# Side-chain changes in a minibinder to ribosomal RNA small subunit methyltransferase J

The target was ribosomal RNA small subunit methyltransferase J from Chromatiales.

Target sequence: MAIGQLAVASLPVVACRPEVDGAAAGRLQAFVATWGLDWVEAPGESPARFTLVIDQGRIGLIPPRDRPDLGSLPLVIDFADDPRFARPLARKDALARATGWKGGYRPPVVDLTTGLGRDAWALASGGCEVTAVERHPVVWLLLTDAIERAAEDPALAAIAARIEPVFGDVLGAEPPALHASEETVWYLDPMFPERKKSALVKKPMRIFHQLVGEDPDAAALFAWARTQPGARWVVKRSPGAPTIDATTPDIDYRSGRLRFDVYLG

Starting binder sequence: SKRRLSPSELKRYRFQFADLEDNAEDFQEKKRSGEATDDDRRKLQRLYDRILRKFGGSPEADDDLREIKEYMDQ

The two are predicted to dock like this:
Amino acid sequence: MAIGQLAVASLPVVACRPEVDGAAAGRLQAFVATWGLDWVEAPGESPARFTLVIDQGRIGLIPPRDRPDLGSLPLVIDFADDPRFARPLARKDALARATGWKGGYRPPVVDLTTGLGRDAWALASGGCEVTAVERHPVVWLLLTDAIERAAEDPALAAIAARIEPVFGDVLGAEPPALHASEETVWYLDPMFPERKKSALVKKPMRIFHQLVGEDPDAAALFAWARTQPGARWVVKRSPGAPTIDATTPDIDYRSGRLRFDVYLG
Amino acid sequence: SKRRLSPSELKRYRFQFADLEDNAEDFQEKKRSGEATDDDRRKLQRLYDRILRKFGGSPEADDDLREIKEYMDQ
């Protein structure tokens, strides 16, 4: 048994038994079996660990009771009825410009750090085909549950159909197969310490940051992406952050508290 | 005479020249509003120089690059 496999199998997460059947319950049961998680009968029973639950037919993640600063409400990825997604991403928005939208053209995007899937969803809402890569098994579960629910919703199904979630770590021992071409846009939103520590960060993102921890090596991920075929590479940064490596971006776009560094092929 | 761009080079040029057009227009809007900085000018010039170095000296690009440079310098 490889040391890396053992570390992945040691998730700080338990699962609360579903009270009702359904698609989310089935996905949770399969996940528990695959990853060997402990079952509990109520969320507070393991006070130091996160608890996976079914919340109104959705998979959610409740923070540890030992972390009352994170609250008691479940983190749920849900693209329906979310004000952040009330309108599709538009051509003039900084993310759209950074990823190279021109006229009606919407490029294929590989989101190497998809996380909660917010940028992947935004890009897909505007028409991009998006490959959404996630290496954390729990985040992957929350994301795929959300995409499957969106696929069942007639208002969201077309957007969900443009997102292909891919589980894996491109820097890992068994990297996922990714399809790339000279048209591909590579997108990275690496987690950085300043954003994680901000008092202005909302509770869902704080729960996510606590679960995932630090990004292992964003510069290595970028270097790997630059060896791949593609039209452009886009790195999301806070406005004052250094560039991801010593290379000067060809373009940057700024919007509020965000900067997008663009490297052309 | 002048070198021609291959079909794949021409496609790449057209997308990158569109980037240059968008960024030149952004700069001119900032100039008209009094918000343009020296850093804005340097970044635009750097993008222009990169595209000129990569695609200049070709009949597909030369007129475009001359015209956009005149626009950038207004």
């Amino acid at each position: 048994m490889a040391i890396g496999q053992l570390a992945v199998a040691s998730l700080p997460v338990v699962a609360c038994r579903p009270e009702v059947d359904g698609a989310a319950a089935g996905r949770l049961q399969a996940f528990v079996a695959t990853w060997g998680l402990d079952w509990v009968e109520a969320p507070g029973e393991s006070p130091a660990r996160f608890t996976l639950v079914i919340d109104q037919g959705r998979i959610g993640l409740i923070p540890p009771r030992d972390r009352p600063d994170l609250g008691s409400l479940p983190l749920v990825i849900d693209f329906a009825d979310d004000p952040r997604f009330a309108r599709p991403l538009a051509r003039k928005d900084a993310l759209a410009r950074a990823t190279g939208w021109k006229g009606g053209y919407r490029p294929p995007v590989v989101d190497l750090t998809t996380g909660l899937g917010r940028d992947a969803w935004a890009l897909a809402s505007g028409g991009c085909e998006v490959t959404a890569v996630e290496r954390h098994p729990v985040v992957w579960l929350l994301l795929t549950d959300a995409i499957e629910r969106a696929a069942e919703d007639p208002a969201l199904a077309a957007i969900a159909a443009r997102i292909e979630p891919v589980f894996g770590d491109v820097l890992g021992a068994e990297p996922p197969a990714l399809h790339a071409s000279e048209e591909t846009v590579w997108y990275l939103d690496p987690m950085f310490p300043e954003r994680k520590k901000s008092a202005l960060v909302k509770k869902p993102m704080r729960i996510f940051h606590q679960l995932v921890g630090e990004d292992p090596d964003a510069a290595a991920l970028f270097a790997w992406a630059r060896t791949q075929p593609g039209a452009r590479w886009v790195v999301k940064r806070s406005p004052g952050a250094p560039t991801i490596d010593a290379t000067t971006p060809d373009i940057d776009y700024r919007s509020g508290r965000l900067r997008f560094d663009v490297y052309l092929g | 005479s002048k070198r021609r761009l291959s079909p794949s080079e021409l496609k790449r040029y057209r997308f990158q020249f569109a980037d240059l057009e968008d960024n030149a227009e952004d700069f001119q809007e900032k100039k008209r509003s009094g918000e343009a900085t020296d850093d804005d000018r340097r970044k635009l010039q750097r993008l222009y120089d990169r595209i000129l170095r990569k695609f200049g000296g070709s009949p597909e690009a030369d007129d475009d690059l001359r015209e956009i440079k005149e626009y950038m310098d207004q």

All structures and outcomes described here were computed, and none was measured.

## Helix 1 and the charged target loops

The first variant changed binder lysine 11 to arginine, arginine 12 to lysine and aspartate 39 to glutamate. Lys11 had formed a salt bridge with target Glu183, Arg12 had paired with target Glu182 and rested against Gly265, and Asp39 had no steady partner. The variant was predicted to weaken binding, so the starting design remained the parent sequence, the best design so far. Arg11 kept its salt bridge, but Lys12 only grazed Gly265, suggesting that lysine lacked the reach or geometry to engage Glu182.

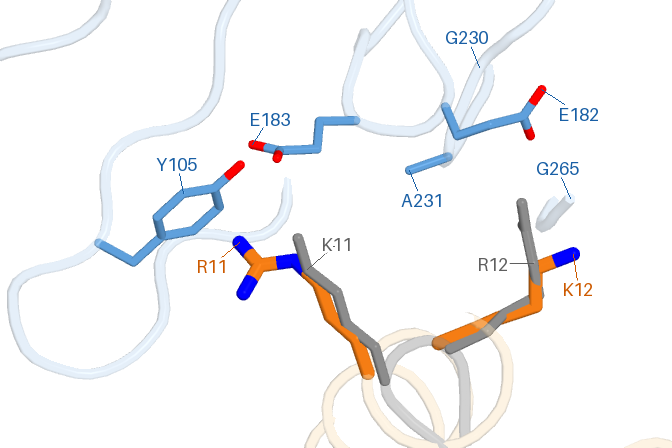
Binder arginine 12 to lysine and lysine 11 to arginine (old side chains gray, new orange), with target residues including Glu182, Glu183 and Gly265 in blue. Only one of the repeated predictions is pictured each time, with dashes for its possible hydrogen bonds; the description keeps to bonds found in a majority of the models.

Binder alanine 18 to glycine and aspartate 22 to asparagine both affected partners of target Lys102, which had packed against Ala18 and formed a salt bridge with Asp22. The modelled interface deteriorated sharply. Gly18 hardly reached Lys102, and Asn22 only brushed target Arg97. The lost charge, the missing methyl group and the low helix propensity of glycine may each have contributed.

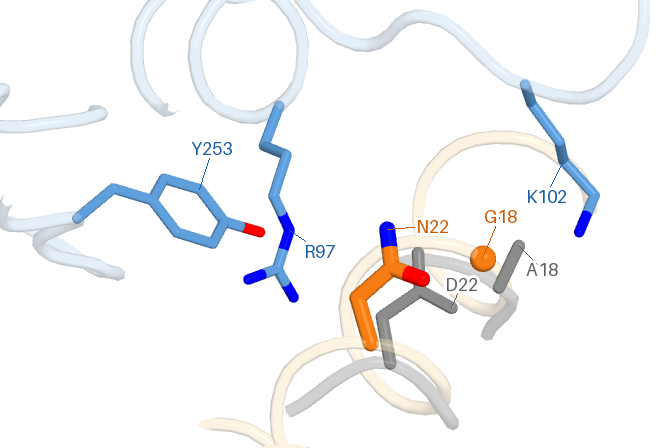
Binder aspartate 22 to asparagine and alanine 18 to glycine, with target Arg97, Lys102 and Tyr253.

The next variant changed binder arginine 12 to lysine, glutamine 16 to arginine and aspartate 19 to arginine. On the target, Arg12 had engaged Glu182 and Gly265, Gln16 had contacted Leu264 and the Gly265 backbone, and Asp19 had bridged Lys102 and Arg232 while touching Ile251. Predicted binding weakened greatly. The binder could not be placed reliably, leaving its new contacts unknown, but an arginine facing Lys102 and Arg232 would plausibly be repelled.

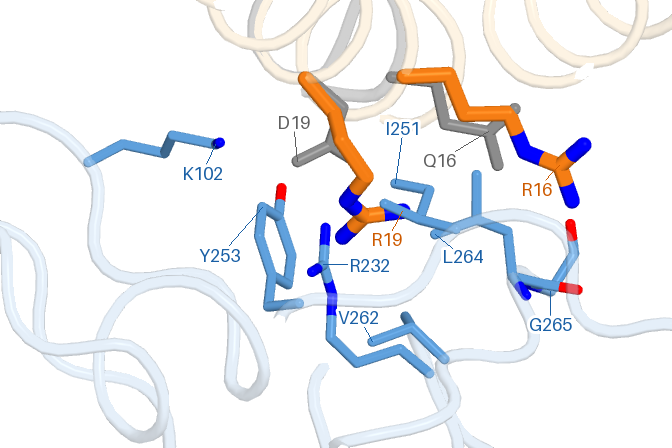
Binder aspartate 19 to arginine and glutamine 16 to arginine, overlaid on the parent pose, with target Lys102, Arg232 and Leu264.

Binder phenylalanine 15 to methionine, aspartate 26 to leucine and leucine 47 to glutamate were tested together. Phe15 had lain against target Lys102 and Tyr105, Asp26 had paired with target Arg97, and Leu47 had covered target Ile251. The modelled interface deteriorated severely, and no dependable arrangement of the chains emerged. Giving up aromatic packing, a salt bridge and a hydrophobic contact at once was probably too costly.

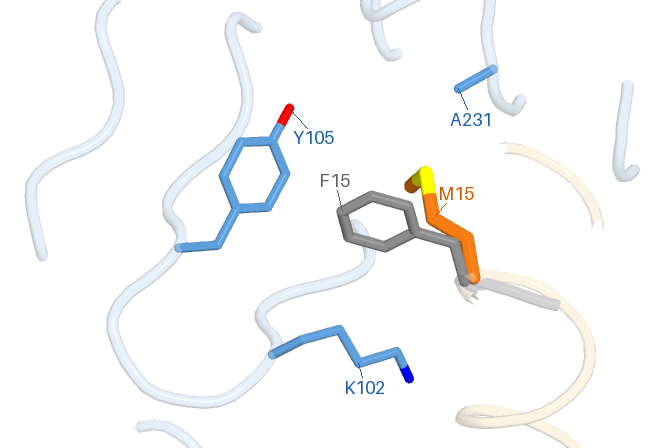
Binder phenylalanine 15 to methionine, overlaid on the parent pose, with target Lys102, Tyr105 and Ala231.

## The interface rim and the face of helix 1

Binder serine 8 to leucine, serine 33 to lysine and glutamine 45 to aspartate replaced residues that had made no persistent contact with the target. This variant was predicted to strengthen binding and became the parent sequence. Leu8 settled against target Glu182, while Lys33 and Asp45 remained unengaged. Binder Lys11 also gained packing with target Glu183, and Arg12 a hydrogen bond to the target Gly230 backbone. Leucine may have seated this end of helix 1 more closely, although it was not tested alone.

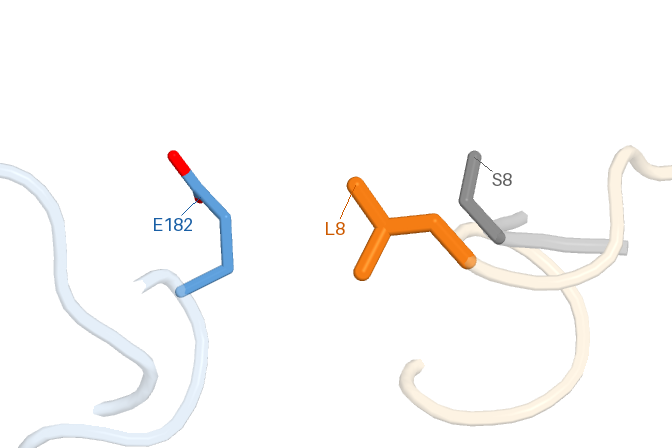
Binder serine 8 to leucine, with target Glu182.

Binder aspartate 22 to glutamate lengthened a salt-bridge partner of target Lys102, and leucine 52 to lysine altered a position without steady target contact. The modelled interface improved, and both changes were carried forward. Glu22 retained the salt bridge, and Lys52 found no partner. The longer acid may have reached Lys102 more comfortably, but the contacts alone did not explain the gain.

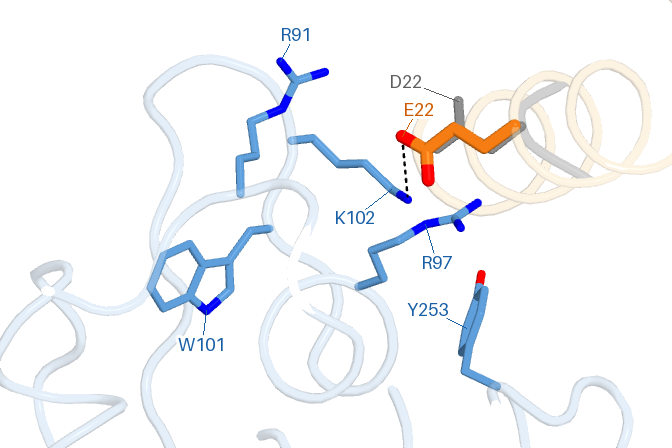
Binder aspartate 22 to glutamate, with target Arg97, Trp101, Lys102 and Tyr253.

Another variant changed binder phenylalanine 15 to glutamate, glutamine 16 to asparagine and asparagine 23 to leucine. Their respective target partners had been Lys102 and Tyr105, Leu264 and Gly265, and Tyr253. Binding was predicted to weaken. Glu15 only skimmed target Lys102 and Ala231, Asn16 kept Leu264 but lost the Gly265 hydrogen bond, and Leu23 exchanged the Tyr253 hydrogen bond for packing against target Ile251. Additional contacts by binder Arg12 apparently did not offset the lost ring and polar bonds.

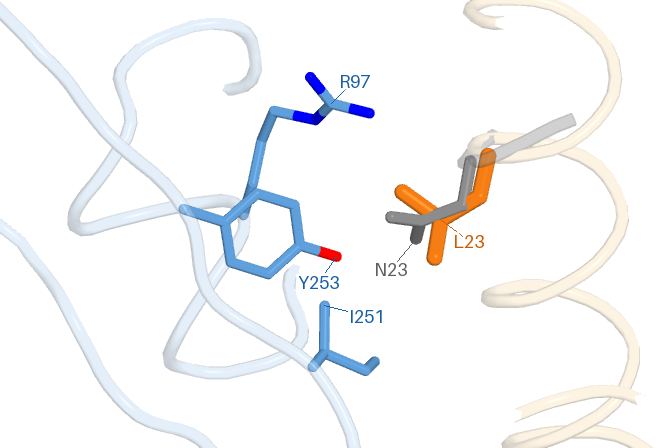
Binder asparagine 23 to leucine, with target Arg97, Ile251 and Tyr253.

Binder lysine 11 to arginine was then combined with glutamate 67 to lysine. Lys11 had both packed and paired with target Glu183, whereas Glu67, in helix 3, had no steady partner. Predicted binding strengthened, and this variant became the parent sequence. Arg11 kept the salt bridge without the packing, and Lys67 made no lasting contact, so no new interaction accounted for the improvement. The result did suggest that Arg11 had not caused the decline in the first variant.

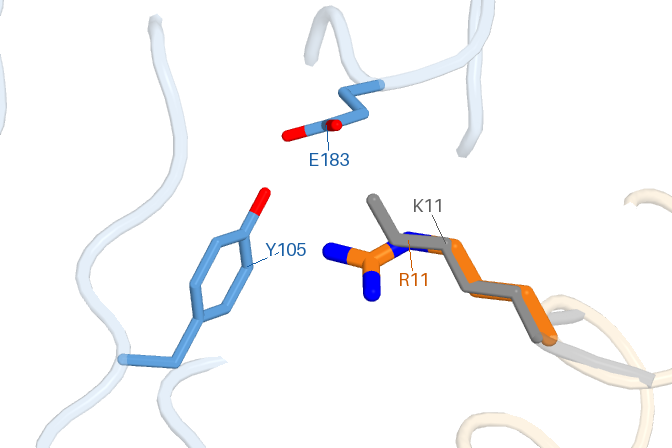
Binder lysine 11 to arginine, with target Tyr105 and Glu183.

Binder arginine 12 to glutamine and glutamate 22 to glutamine came next. Arg12 had engaged target Glu182 and the Gly230 backbone, and Glu22 had paired with target Lys102. The modelled interface deteriorated. Gln12 made only glancing contact with Glu182, and Gln22 lay against target Arg97. Neutral amides can form hydrogen bonds, but here they seemed poor substitutes for complementary charges.

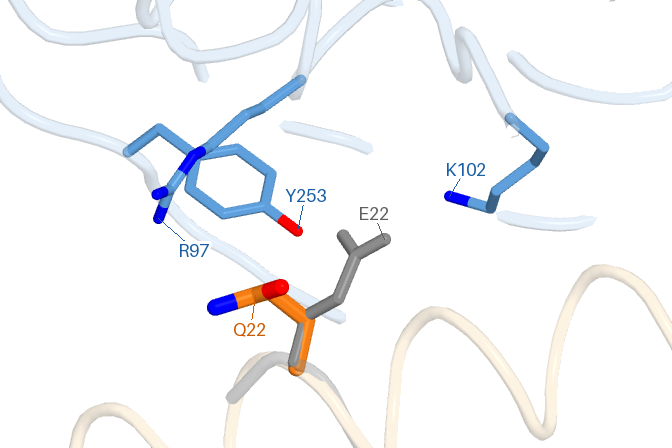
Binder glutamate 22 to glutamine, with target Arg97, Lys102 and Tyr253.

The following variant changed binder arginine 11 to glutamine, arginine 12 to serine and phenylalanine 15 to alanine. The arginines had paired with target Glu183 and Glu182, and the ring had contacted target Lys102 and Tyr105. These changes were predicted to weaken binding. Gln11 scarcely reached Glu183, Ser12 had no stable partner, and Ala15 merely brushed target Lys102 and Arg232. The smaller, uncharged side chains probably left this stretch of helix loosely attached.

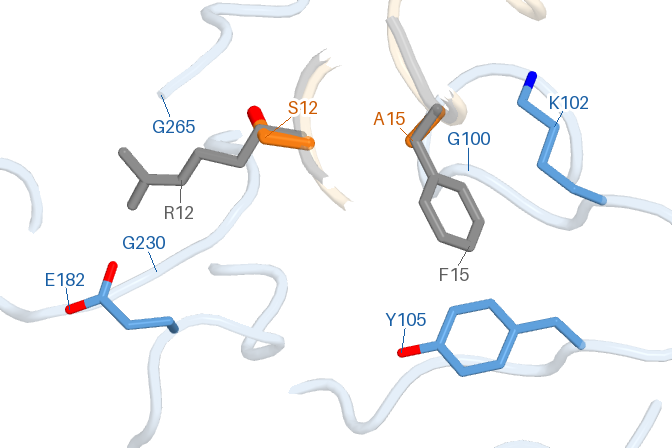
Binder phenylalanine 15 to alanine and arginine 12 to serine, with target Lys102, Tyr105, Glu182 and Gly230.

## Helix 2 and the target strands

Binder lysine 43 to aspartate was paired with lysine 54 to serine. Lys43 had formed a salt bridge with target Asp252 while lying near the like-charged Arg254, and Lys54 had donated a hydrogen bond to the target Gly265 backbone. The modelled interface deteriorated. Asp43 now faced the negative Asp252, Ser54 was disengaged, and binder Arg50 lost its packing against target Leu264. Repulsion and a looser hold on the target C terminus were likely causes.

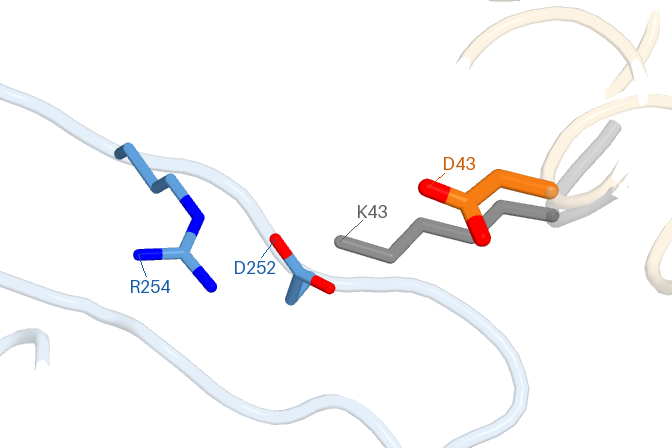
Binder lysine 43 to aspartate, with target Asp252 and Arg254.

Binder glutamate 22 to methionine, lysine 43 to glutamine and leucine 47 to phenylalanine replaced partners of target Lys102, Asp252 and Ile251, respectively. A large weakening of binding was predicted. Met22 packed against target Arg97 and Lys102, and Phe47 against target Ile251 and Leu264, but Gln43 made no steady contact. The salt bridge from binder Arg11 to target Glu183 was among several losses elsewhere. Added nonpolar contact apparently could not replace the charge pairs, and the larger ring may have shifted the binder.

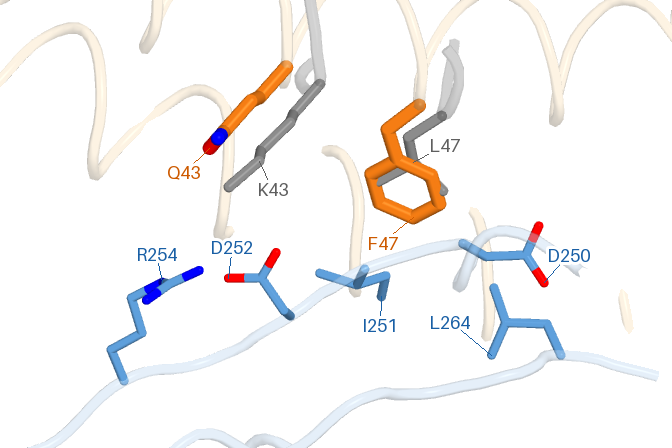
Binder leucine 47 to phenylalanine and lysine 43 to glutamine, with target Ile251, Asp252 and Leu264.

Binder asparagine 23 to serine accompanied leucine 47 to tyrosine. Asn23 had hydrogen-bonded to target Tyr253, and Leu47 had rested on target Ile251. The modelled interface deteriorated markedly. Ser23 no longer held the target, while Tyr47 spread across target Asp250, Ile251 and Leu264. The lost hydrogen bond, a poor fit of the bulky ring, or both may have outweighed this broader contact.

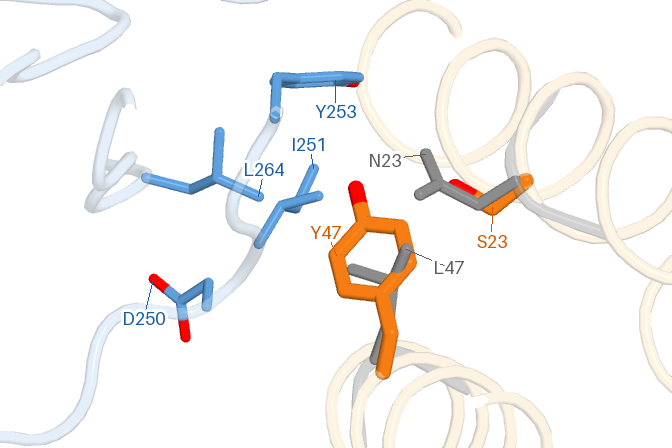
Binder leucine 47 to tyrosine and asparagine 23 to serine, with target Asp250, Ile251, Tyr253 and Leu264.

Binder aspartate 26 to asparagine and leucine 47 to methionine altered a salt-bridge partner of target Arg97 and a packing partner of target Ile251. Binding was predicted to weaken substantially. Met47 still lay against Ile251, but Asn26 made only marginal contact with Arg97. Because asparagine resembles aspartate in size, the missing charge was a likely cause, though a cost from methionine could not be excluded.

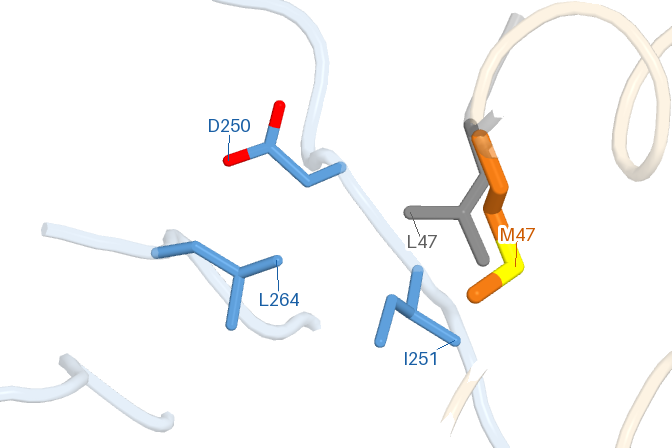
Binder leucine 47 to methionine, with target Asp250, Ile251 and Leu264.

## The surface around target Lys102 and Tyr253

Binder leucine 8 to methionine and glutamate 22 to arginine changed residues that had contacted target Glu182 and Lys102, respectively. The modelled interface deteriorated greatly. Met8 preserved the packing, whereas Arg22 traded the salt bridge for a hydrogen bond to the target Trp101 backbone. Binder Asp19 also lost its pairing with Lys102 and gained a hydrogen bond to target Tyr253. The charge reversal probably disrupted the wider network around Lys102.

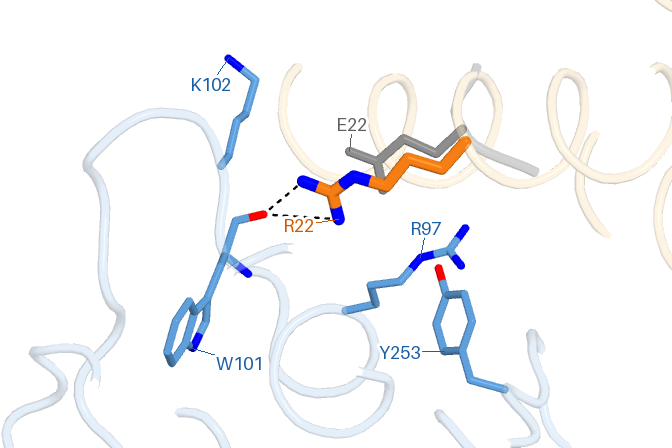
Binder glutamate 22 to arginine, with target Arg97, Trp101, Lys102 and Tyr253.

Binder phenylalanine 15 to tyrosine was combined with leucine 47 to methionine. Phe15 had packed against target Lys102 and Tyr105, and Leu47 against target Ile251. Predicted binding weakened. Those contacts persisted, and Tyr15 additionally reached target Ala231 and Arg232 and hydrogen-bonded to the Gly100 backbone. However, binder Arg12 lost its bond to target Gly230, and binder Arg46 its contact with target Thr248. Either change may have displaced the binder, and Met47 had also appeared in an earlier disfavored variant.

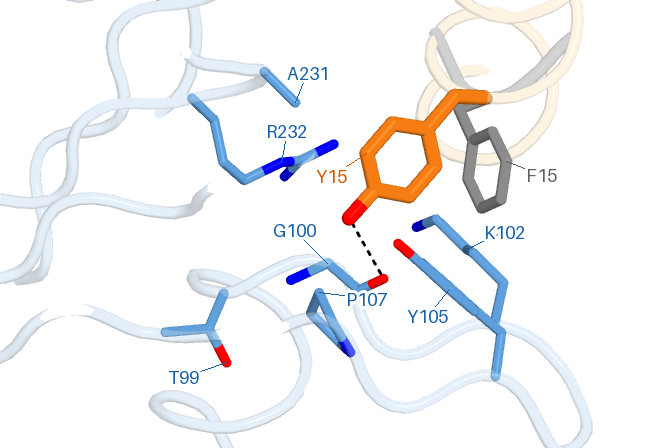
Binder phenylalanine 15 to tyrosine, with target Gly100, Lys102, Tyr105, Ala231 and Arg232.

The next variant changed binder glutamate 22 to aspartate and arginine 46 to glutamate. Glu22 had paired with target Lys102, and Arg46 had leaned on target Thr248. The modelled interface deteriorated. Asp22 maintained the salt bridge, but Glu46 had no steady partner. The result was consistent with a preference for the longer acid at position 22, a useful contribution from Arg46, or both.

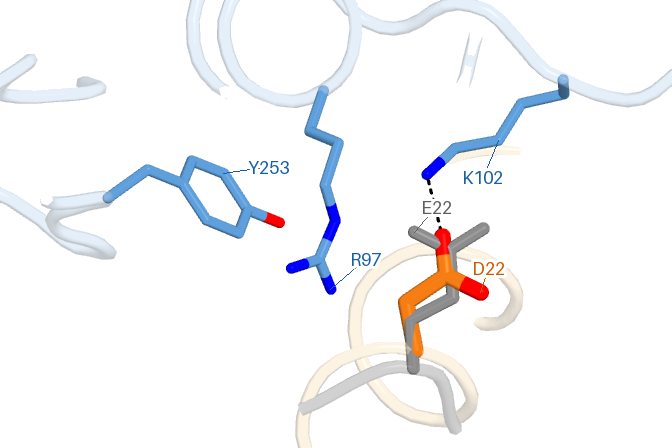
Binder glutamate 22 to aspartate, with target Arg97, Lys102 and Tyr253.

Binder arginine 12 to proline was tested with asparagine 23 to tyrosine. Arg12 had engaged target Glu182 and Gly230, and Asn23 had hydrogen-bonded to target Tyr253. The variant was predicted to weaken binding. Pro12 made no lasting contact, Tyr23 lay against target Ile251, and binder Leu8 and Arg46 lost their packing, although Glu22 gained a salt bridge with target Arg97. Besides removing a charge, proline may have distorted helix 1, since it lacks a backbone amide hydrogen.

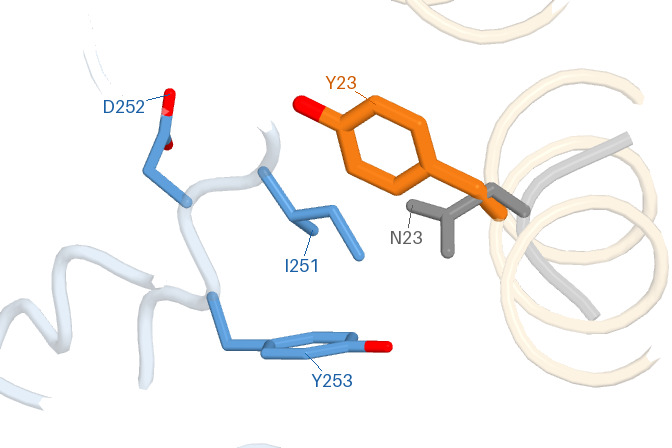
Binder asparagine 23 to tyrosine, with target Ile251, Asp252 and Tyr253.

## The interface as a whole

The best design overall was the last parent sequence: SKRRLSPLELRRYRFQFADLEENAEDFQEKKRKGEATDDDRRKLDRLYDRIKRKFGGSPEADDDLRKIKEYMDQ

It carried serine 8 to leucine, lysine 11 to arginine, aspartate 22 to glutamate, serine 33 to lysine, glutamine 45 to aspartate, leucine 52 to lysine and glutamate 67 to lysine. Its interface was modelled with confidence, and its predicted binding was far stronger than that of the starting design.

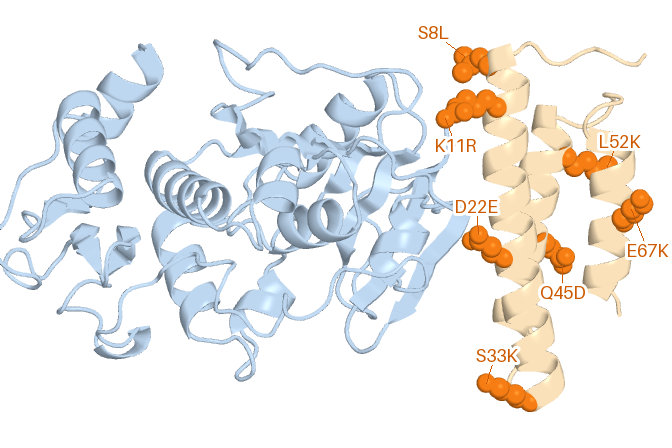
The final complex, with the target pale blue, the binder pale orange and side chains that differ from the start as orange spheres.

The predictions favored a binder whose first helix matched the charges of the target. Arginines at binder positions 11 and 12 suited target Glu183 and Glu182, with Leu8 packing alongside. Acids at binder positions 19, 22 and 26 suited the basic patch of target Arg97, Lys102 and Arg232, with glutamate the likely preference at 22. Binder Phe15 and Ala18 supplied nonpolar packing against target Lys102, while the amides of Gln16 and Asn23 hydrogen-bonded to target Gly265 and Tyr253. On helix 2, the predictions favored leucine at 47 against target Ile251, surrounded by long basic side chains at 43, 46 and 54 and by Arg50, which paired with target Asp250 and was never varied.

The predictions disfavored variants that neutralized or reversed the paired charges, shortened the hydrogen-bonding side chains, put glycine or proline in helix 1, or replaced binder Phe15 or Leu47, even when the replacement touched more of the target. Because every variant combined changes, these preferences at individual positions remained inferences.